Side-chain choices in a minibinder against a Rhodococcus Rv3235 family protein

The starting design is a 69-residue helical minibinder that lies against the beta strands of an Rv3235 family protein from Rhodococcus.

Target: MLRRPRKTPHNGTSPSTGFTHAPEPRLVGADIFWNRSLRLVLETVDRRRNPRQLKGVLTPSALEVVARLYTSDFSARKLGGAAVHRTHLQAVSESTAEVCATYTRGTQTFAVAGRIDHTDETGWTVTALHVV

Starting binder: MGPFTDEDLNAALRARAKLRSKKGEKISEEQEKRIREANKEFVKESEGKNNEEKEKLYEKKINDFLKSQ

Here is the predicted structure of the unmutated complex.
Amino acid sequence: MLRRPRKTPHNGTSPSTGFTHAPEPRLVGADIFWNRSLRLVLETVDRRRNPRQLKGVLTPSALEVVARLYTSDFSARKLGGAAVHRTHLQAVSESTAEVCATYTRGTQTFAVAGRIDHTDETGWTVTALHVV
Amino acid sequence: MGPFTDEDLNAALRARAKLRSKKGEKISEEQEKRIREANKEFVKESEGKNNEEKEKLYEKKINDFLKSQ
């Protein structure tokens, strides 16, 4: 009988699926949520998405930050569309994380910082935001 | 993705410091000092490193900054 070792990639040290020992499933969802939310925010700042489409993803106070940039004569748009460079998430608790990212426009680097919070009613939402 | 630079770290740290500030307050002089020191350390420690090593250093500097205030 030919015993093939290929049946269990995790036995073979296949590393990239990174969820084998995630101790807080909510925090795994937090990273996914932040990355998705960040894309929505930057699309909105670039006027490729209407701010009303971020309702429920951002709290009203966070949405106001993005909506103000949406309506402003934001000169950095002339440098090109925002492209996410790096994201970062630091858990503060099971229901709160401090988040940030860098993004580029052309050759210039910018940043976003925020806070995300989880409730059973809403899931994850962006509750504070600062876009540089 | 281009290489990590001190501009990346500076932008990220400033955004974080500003978010933690009270509404309308400027980043404190103490925080400005911390940001400049973190950037100088990043430049020095990242010399000769590849992008993956710079990424780890970048993440460490952000985490350290978050923990100290």

On binder helix 1, A15 and L19 cover a patch around target A113, while R16 and R20 pair with target E98. Helix 3 runs along target R86, H88 and Q90, and the binder's N-terminal loop meets target H85 and R86. All structures and binding effects here are model predictions, so experiments might show something different.

1. E7H/L19Q is predicted to bind worse than the start, which is the initial incumbent. Binder E7 only grazes target T109, whereas L19 rests against target A113, G114, A128, L129 and H130. The variant cannot be placed reliably. A polar amide probably suits the leucine's patch poorly, although the two substitutions are not tested separately.

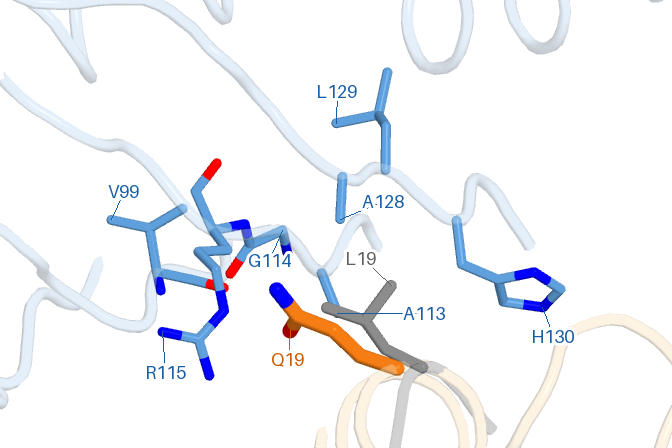
L19Q overlaid on the earlier pose near target A113, G114 and H130, with the old side chain gray, the new one orange and target residues blue. Here and below, any dashes link polar atoms that lie close in one sampled model; the text counts only contacts that most of the models share.

2. A15V is computed to be unfavorable. The binder alanine's methyl group sits against target A111 and A113, and with valine the model finds no trustworthy arrangement. A branched side chain may need more room than this close approach allows.

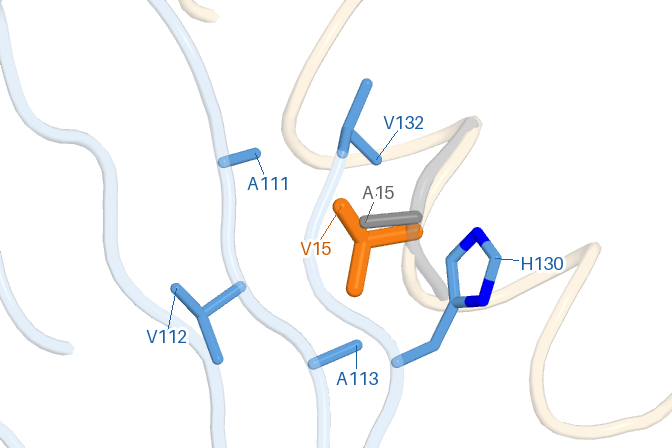
A15V overlaid on the earlier pose, beside target A111, V112 and A113.

3. With E55P, predicted affinity falls. Binder E55 forms a salt bridge with target R86, and the variant's position is uncertain. Proline removes the charge and tends to disrupt helices, so either effect could be responsible.

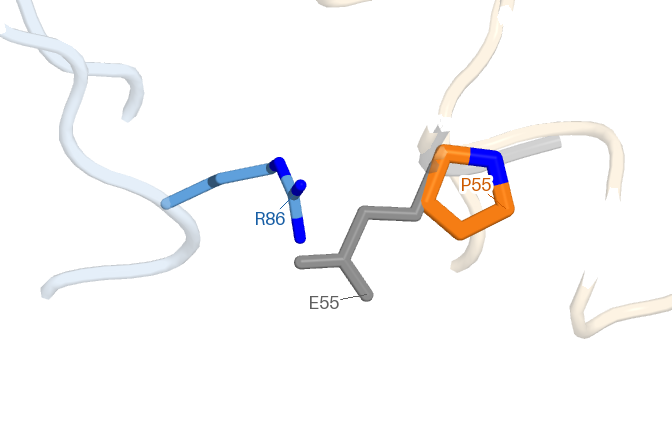
E55P with target R86.

4. A15S is predicted to be deleterious. The binder's fit against target A111 and A113 gives way to an uncertain placement. Since serine and valine both fare worse, the site seems to prefer a side chain that is both small and nonpolar.

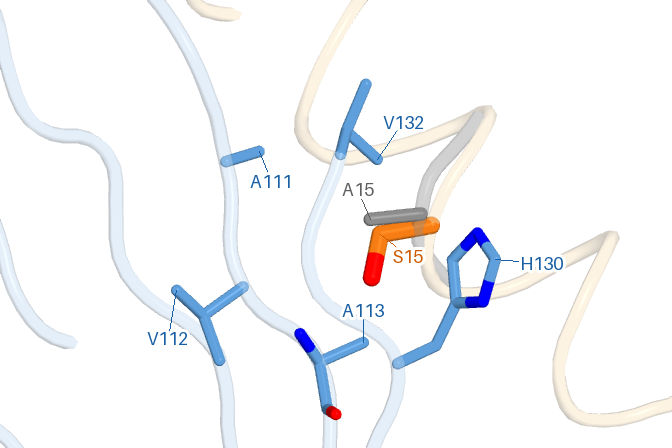
A15S overlaid on the earlier pose, near target A111, A113 and H130.

5. Predicted binding is weaker for R16D/K18I. Binder R16 makes a salt bridge with target E98 and hydrogen bonds to the backbone of target V99 and G114, while binder K18 leans on target H130. No dependable complex emerges for the variant. Aspartate would plausibly repel E98 and fall short of that backbone, but the isoleucine's share is unknown.

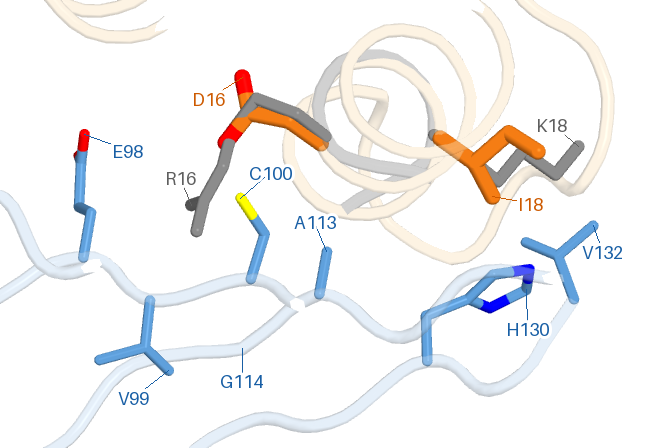
R16D/K18I with target E98, V99, G114 and H130.

6. D8L is predicted to bind worse. Binder D8 hydrogen bonds to target H85, which a leucine side chain cannot do. That loss is a reasonable explanation, though the variant's own contacts remain unresolved.

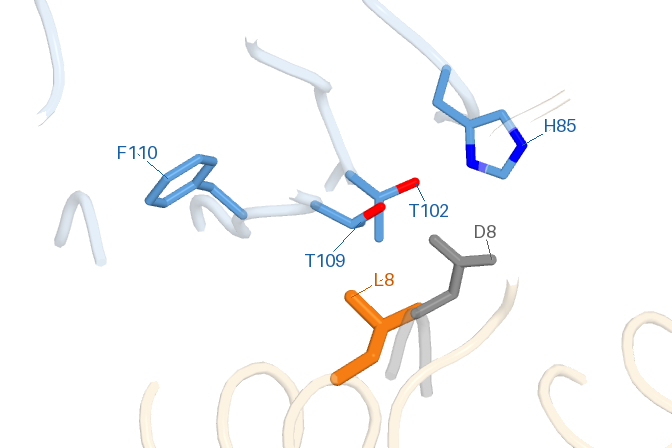
D8L near target H85, T102 and T109.

7. I62A lowers predicted affinity. Binder I62 nestles against target H88 and C100, and the alanine variant has no well-defined binding position. Trimming the side chain to a methyl group probably leaves a gap between helix 3 and the strands.

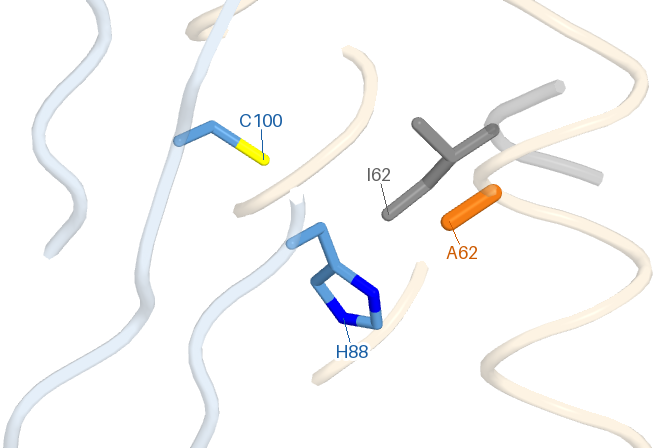
I62A beside target H88 and C100.

8. N63K is computed to be unfavorable. Binder N63 hydrogen bonds to target H88, while the lysine variant cannot be positioned with confidence. A long, charged side chain that only donates hydrogen bonds may be a poor replacement for the compact amide.

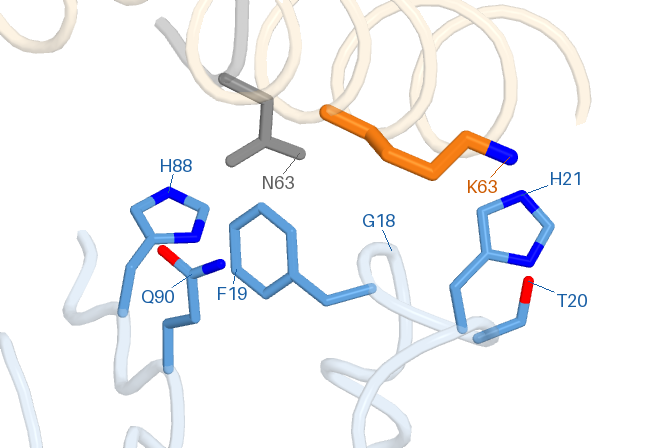
N63K with target H88, Q90 and the target segment G18 to H21.

9. For I62T, predicted binding is weaker, and the start remains the incumbent. The model offers no reliable replacement for the binder isoleucine's contacts with target H88 and C100. Threonine keeps the branching but is smaller and more polar, so together with I62A it suggests a need for hydrophobic bulk.

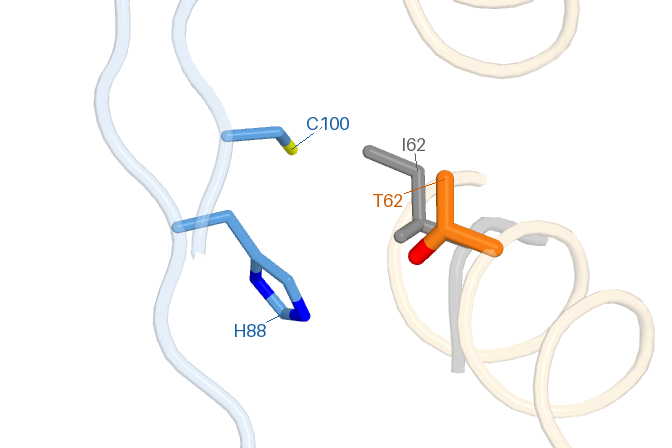
I62T beside target H88 and C100.

10. F4L/L66V is predicted to bind far better and becomes the incumbent. Binder L4 lies against target R86, as the phenylalanine does. Binder L66 rests on target Q90, whereas the shorter V66 only brushes Q90 and E98. Elsewhere, binder D8 gains a hydrogen bond to target T102, and binder R16 loses its bond to the backbone of target G114. Smaller side chains may let the binder settle more comfortably, but these contacts do not explain so large a gain, and neither substitution can take the credit alone.

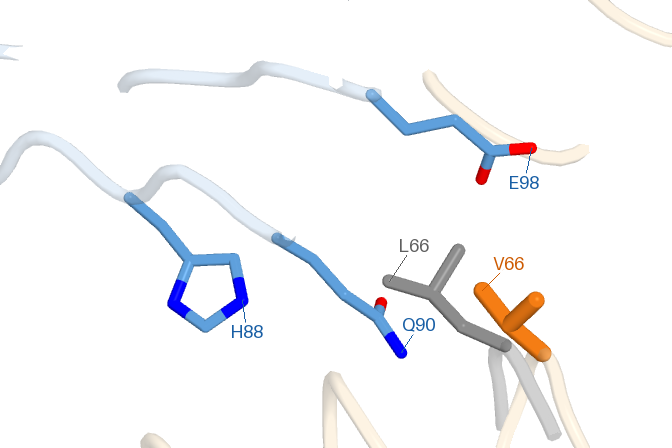
L66V near target H88, Q90 and E98.

11. A11K is predicted to be neutral and is not kept. Binder A11 makes only glancing contact with target T102 and T109 to A111. Lysine reaches along T109 and hydrogen bonds to its backbone, and binder E7 also settles against T109. The cost of restraining and partly desolvating a lysine may cancel the benefit of these additions.

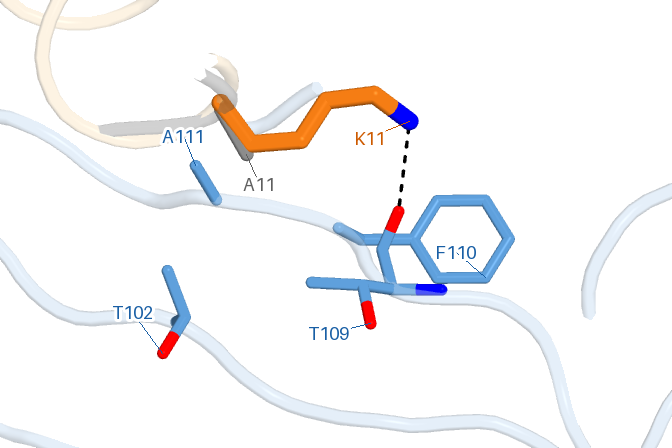
A11K with target T102, T109, F110 and A111.

12. With K18E, predicted affinity rises, and the substitution joins the incumbent. The binder glutamate keeps the lysine's contact with target H130 and adds a hydrogen bond to it. Binder M1 also meets target H85, and binder R16 regains its bond to the backbone of target G114. A carboxylate can accept a hydrogen bond from a histidine ring, which likely makes it the better partner here.

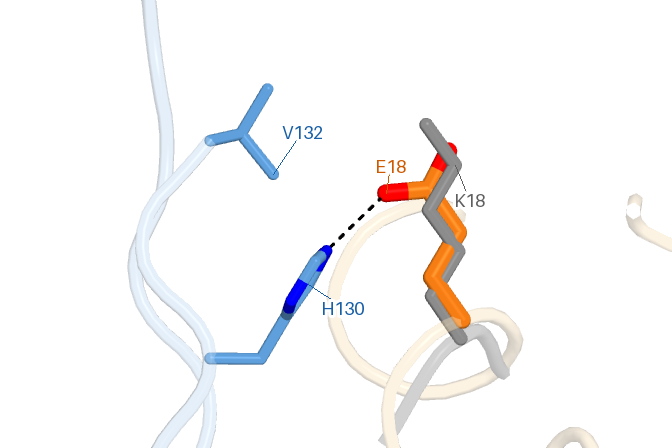
K18E beside target H130 and V132.

13. N51E is predicted to be beneficial and is carried forward. Binder N51 has no consistent contact with the target, but glutamate forms a salt bridge with target R86. Its extra length and negative charge appear to give that arginine another acidic partner, one helical turn from binder E55.

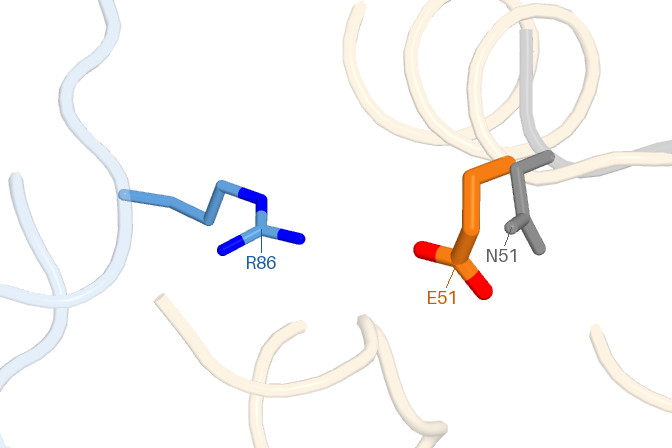
N51E with target R86.

14. G2H is predicted to bind worse than the incumbent. The backbone of binder G2 hydrogen bonds to target H85 and R86. Histidine keeps the H85 bond and lies against that residue, but loses the bond to R86. Binder E59 gains a hydrogen bond to target H88, while binder M1 and D8 lose their packing against target R86 and T102, respectively. Glycine's flexibility may be what lets the loop follow the strand closely.

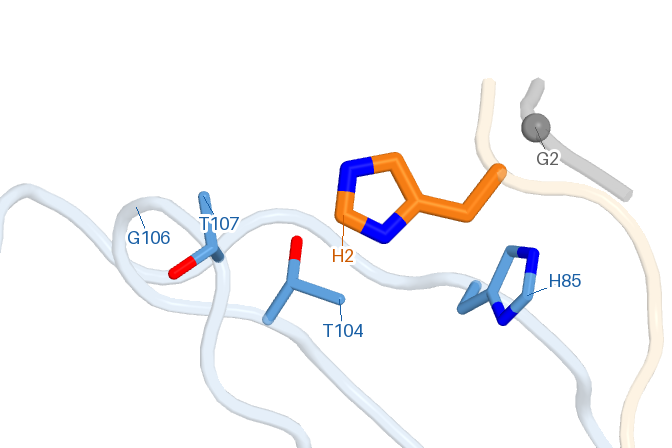
G2H near target H85, T104, G106 and T107.

15. Predicted affinity falls sharply with A12I. Binder A12 lightly touches target C100, T102 and A111, whereas isoleucine presses against target C100, A101 and T102. Meanwhile, binder R16 loses its bond to the backbone of target G114, and binder I62 loses contact with C100. The added bulk seems to act as a wedge, gaining local contact at its neighbors' expense.

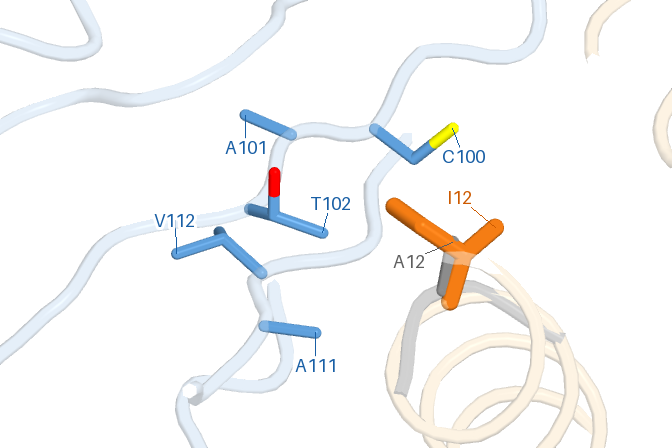
A12I with target C100, A101, T102 and A111.

16. D8T/N63H leaves predicted binding about the same, so the incumbent stays. Binder T8 rests against target H85 and T102 without the aspartate's hydrogen bonds. Binder H63 stays against target Q90 and trades the asparagine's bond to target H88 for a backbone hydrogen bond to Q90. Binder R16 gains packing against target C100 and A113, as does binder L19 against target A128, while binder E59 loses its contact with H88. The gains and losses may simply balance.

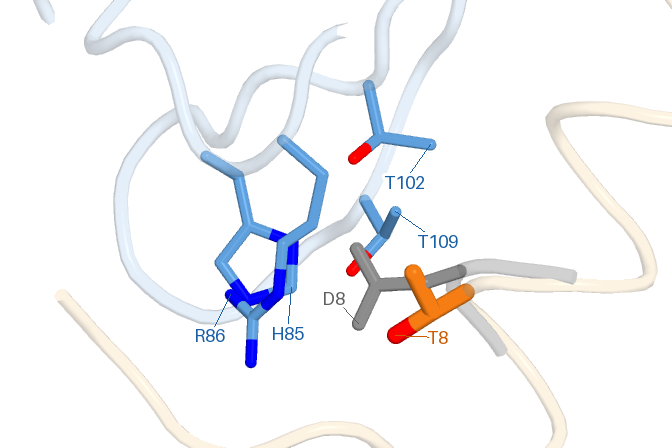
D8T near target H85, R86, T102 and T109.

17. E51L is computed to be unfavorable. The binder's salt bridge from this position to target R86 shrinks to a faint touch. Binder R16 also loses its bonds to the backbone of target V99 and G114, binder D8 loses packing against target T102, and binder K23 comes near the like-charged target R68. With both asparagine and leucine ranking below glutamate, charge is probably what counts here.

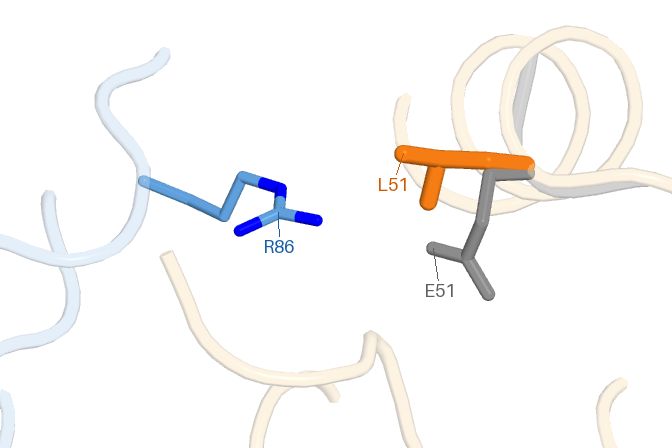
E51L beside target R86, with the old binder overlaid on the new pose.

18. Predicted binding is much weaker for A12I/E55H. Binder I12 again replaces alanine's light touch with fuller contact against target C100, A101 and T102. Binder H55 hydrogen bonds to target R86 in place of the salt bridge. Binder L19 gains contact with target A128, but binder D8 loses its hold on target H85 and T102. A12I is already very costly alone, so the effect of E55H is unclear.

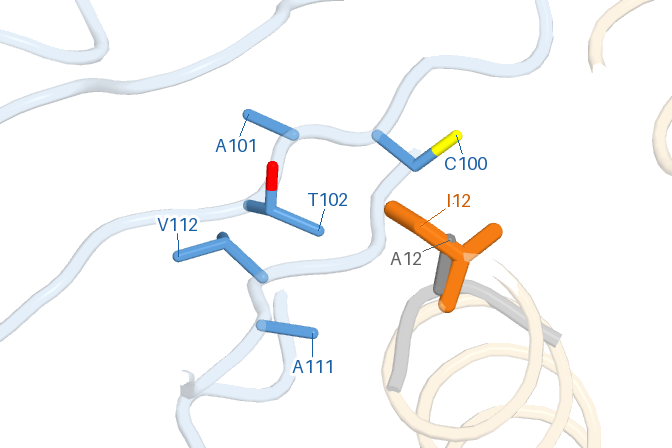
A12I near target C100, A101, T102 and V112.

19. G2Y/A12F is predicted to be strongly deleterious. In the incumbent, binder G2 bonds through its backbone to target H85 and R86, and binder A12 skims target C100, T102 and A111. The variant yields no credible placement. Crowding by the aromatic rings would fit the earlier results at both positions, though the blame cannot be divided.

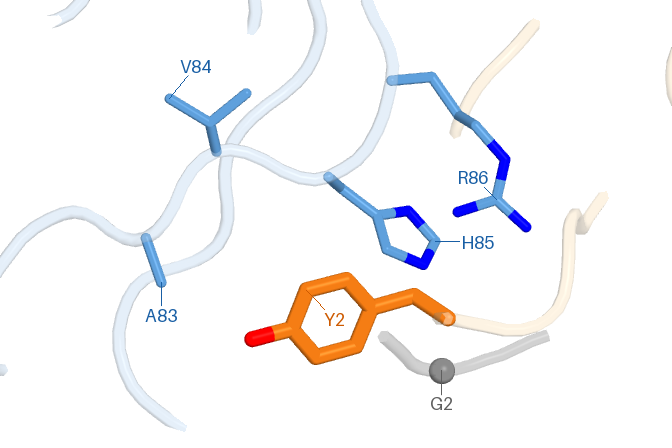
G2Y overlaid on the earlier pose, beside target A83, V84, H85 and R86.

The best design overall is variant 13, which carries F4L/K18E/N51E/L66V. It has a confidently modelled interface and is predicted to bind far better than the start.

Final binder: MGPLTDEDLNAALRARAELRSKKGEKISEEQEKRIREANKEFVKESEGKNEEEKEKLYEKKINDFVKSQ

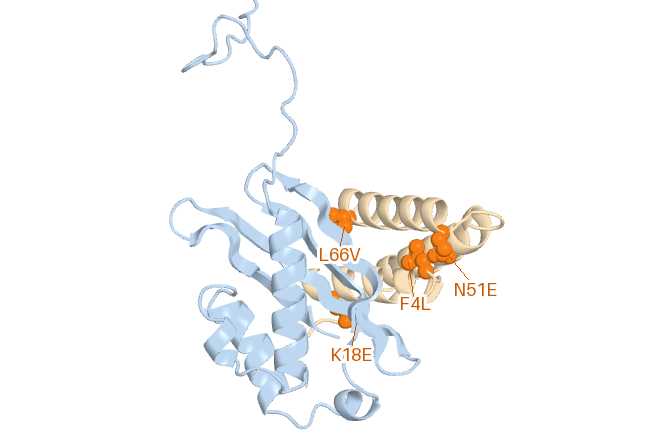
The final complex, with the target pale blue, the binder pale orange and the side chains changed by F4L/K18E/N51E/L66V as orange spheres.

For this target, the predictions favor a close nonpolar fit against the strands, surrounded by matched polar groups. On the binder, that means alanine at 12 and 15, where room appears scarce, and larger hydrophobic side chains at 19 and 62, facing the target's A113 patch and H88/C100, respectively. Binder L4 and V66 are favored as a pair over their larger counterparts, and glycine at 2 suits the loop's backbone bonding to target H85 and R86.

Among the polar positions, the predictions favor binder glutamates at 51 and 55 for target R86 and at 18 for target H130. Binder R16 and R20 face target E98, although R20 is never varied. Binder D8 and N63 supply hydrogen bonds, with threonine and histidine tolerated there together, whereas leucine at 8 and lysine at 63 are each disfavored. The main things to avoid are extra bulk at binder positions 2, 12 and 15, a smaller side chain at 62, proline at 55, and loss of the charge pairing with target R86 and E98.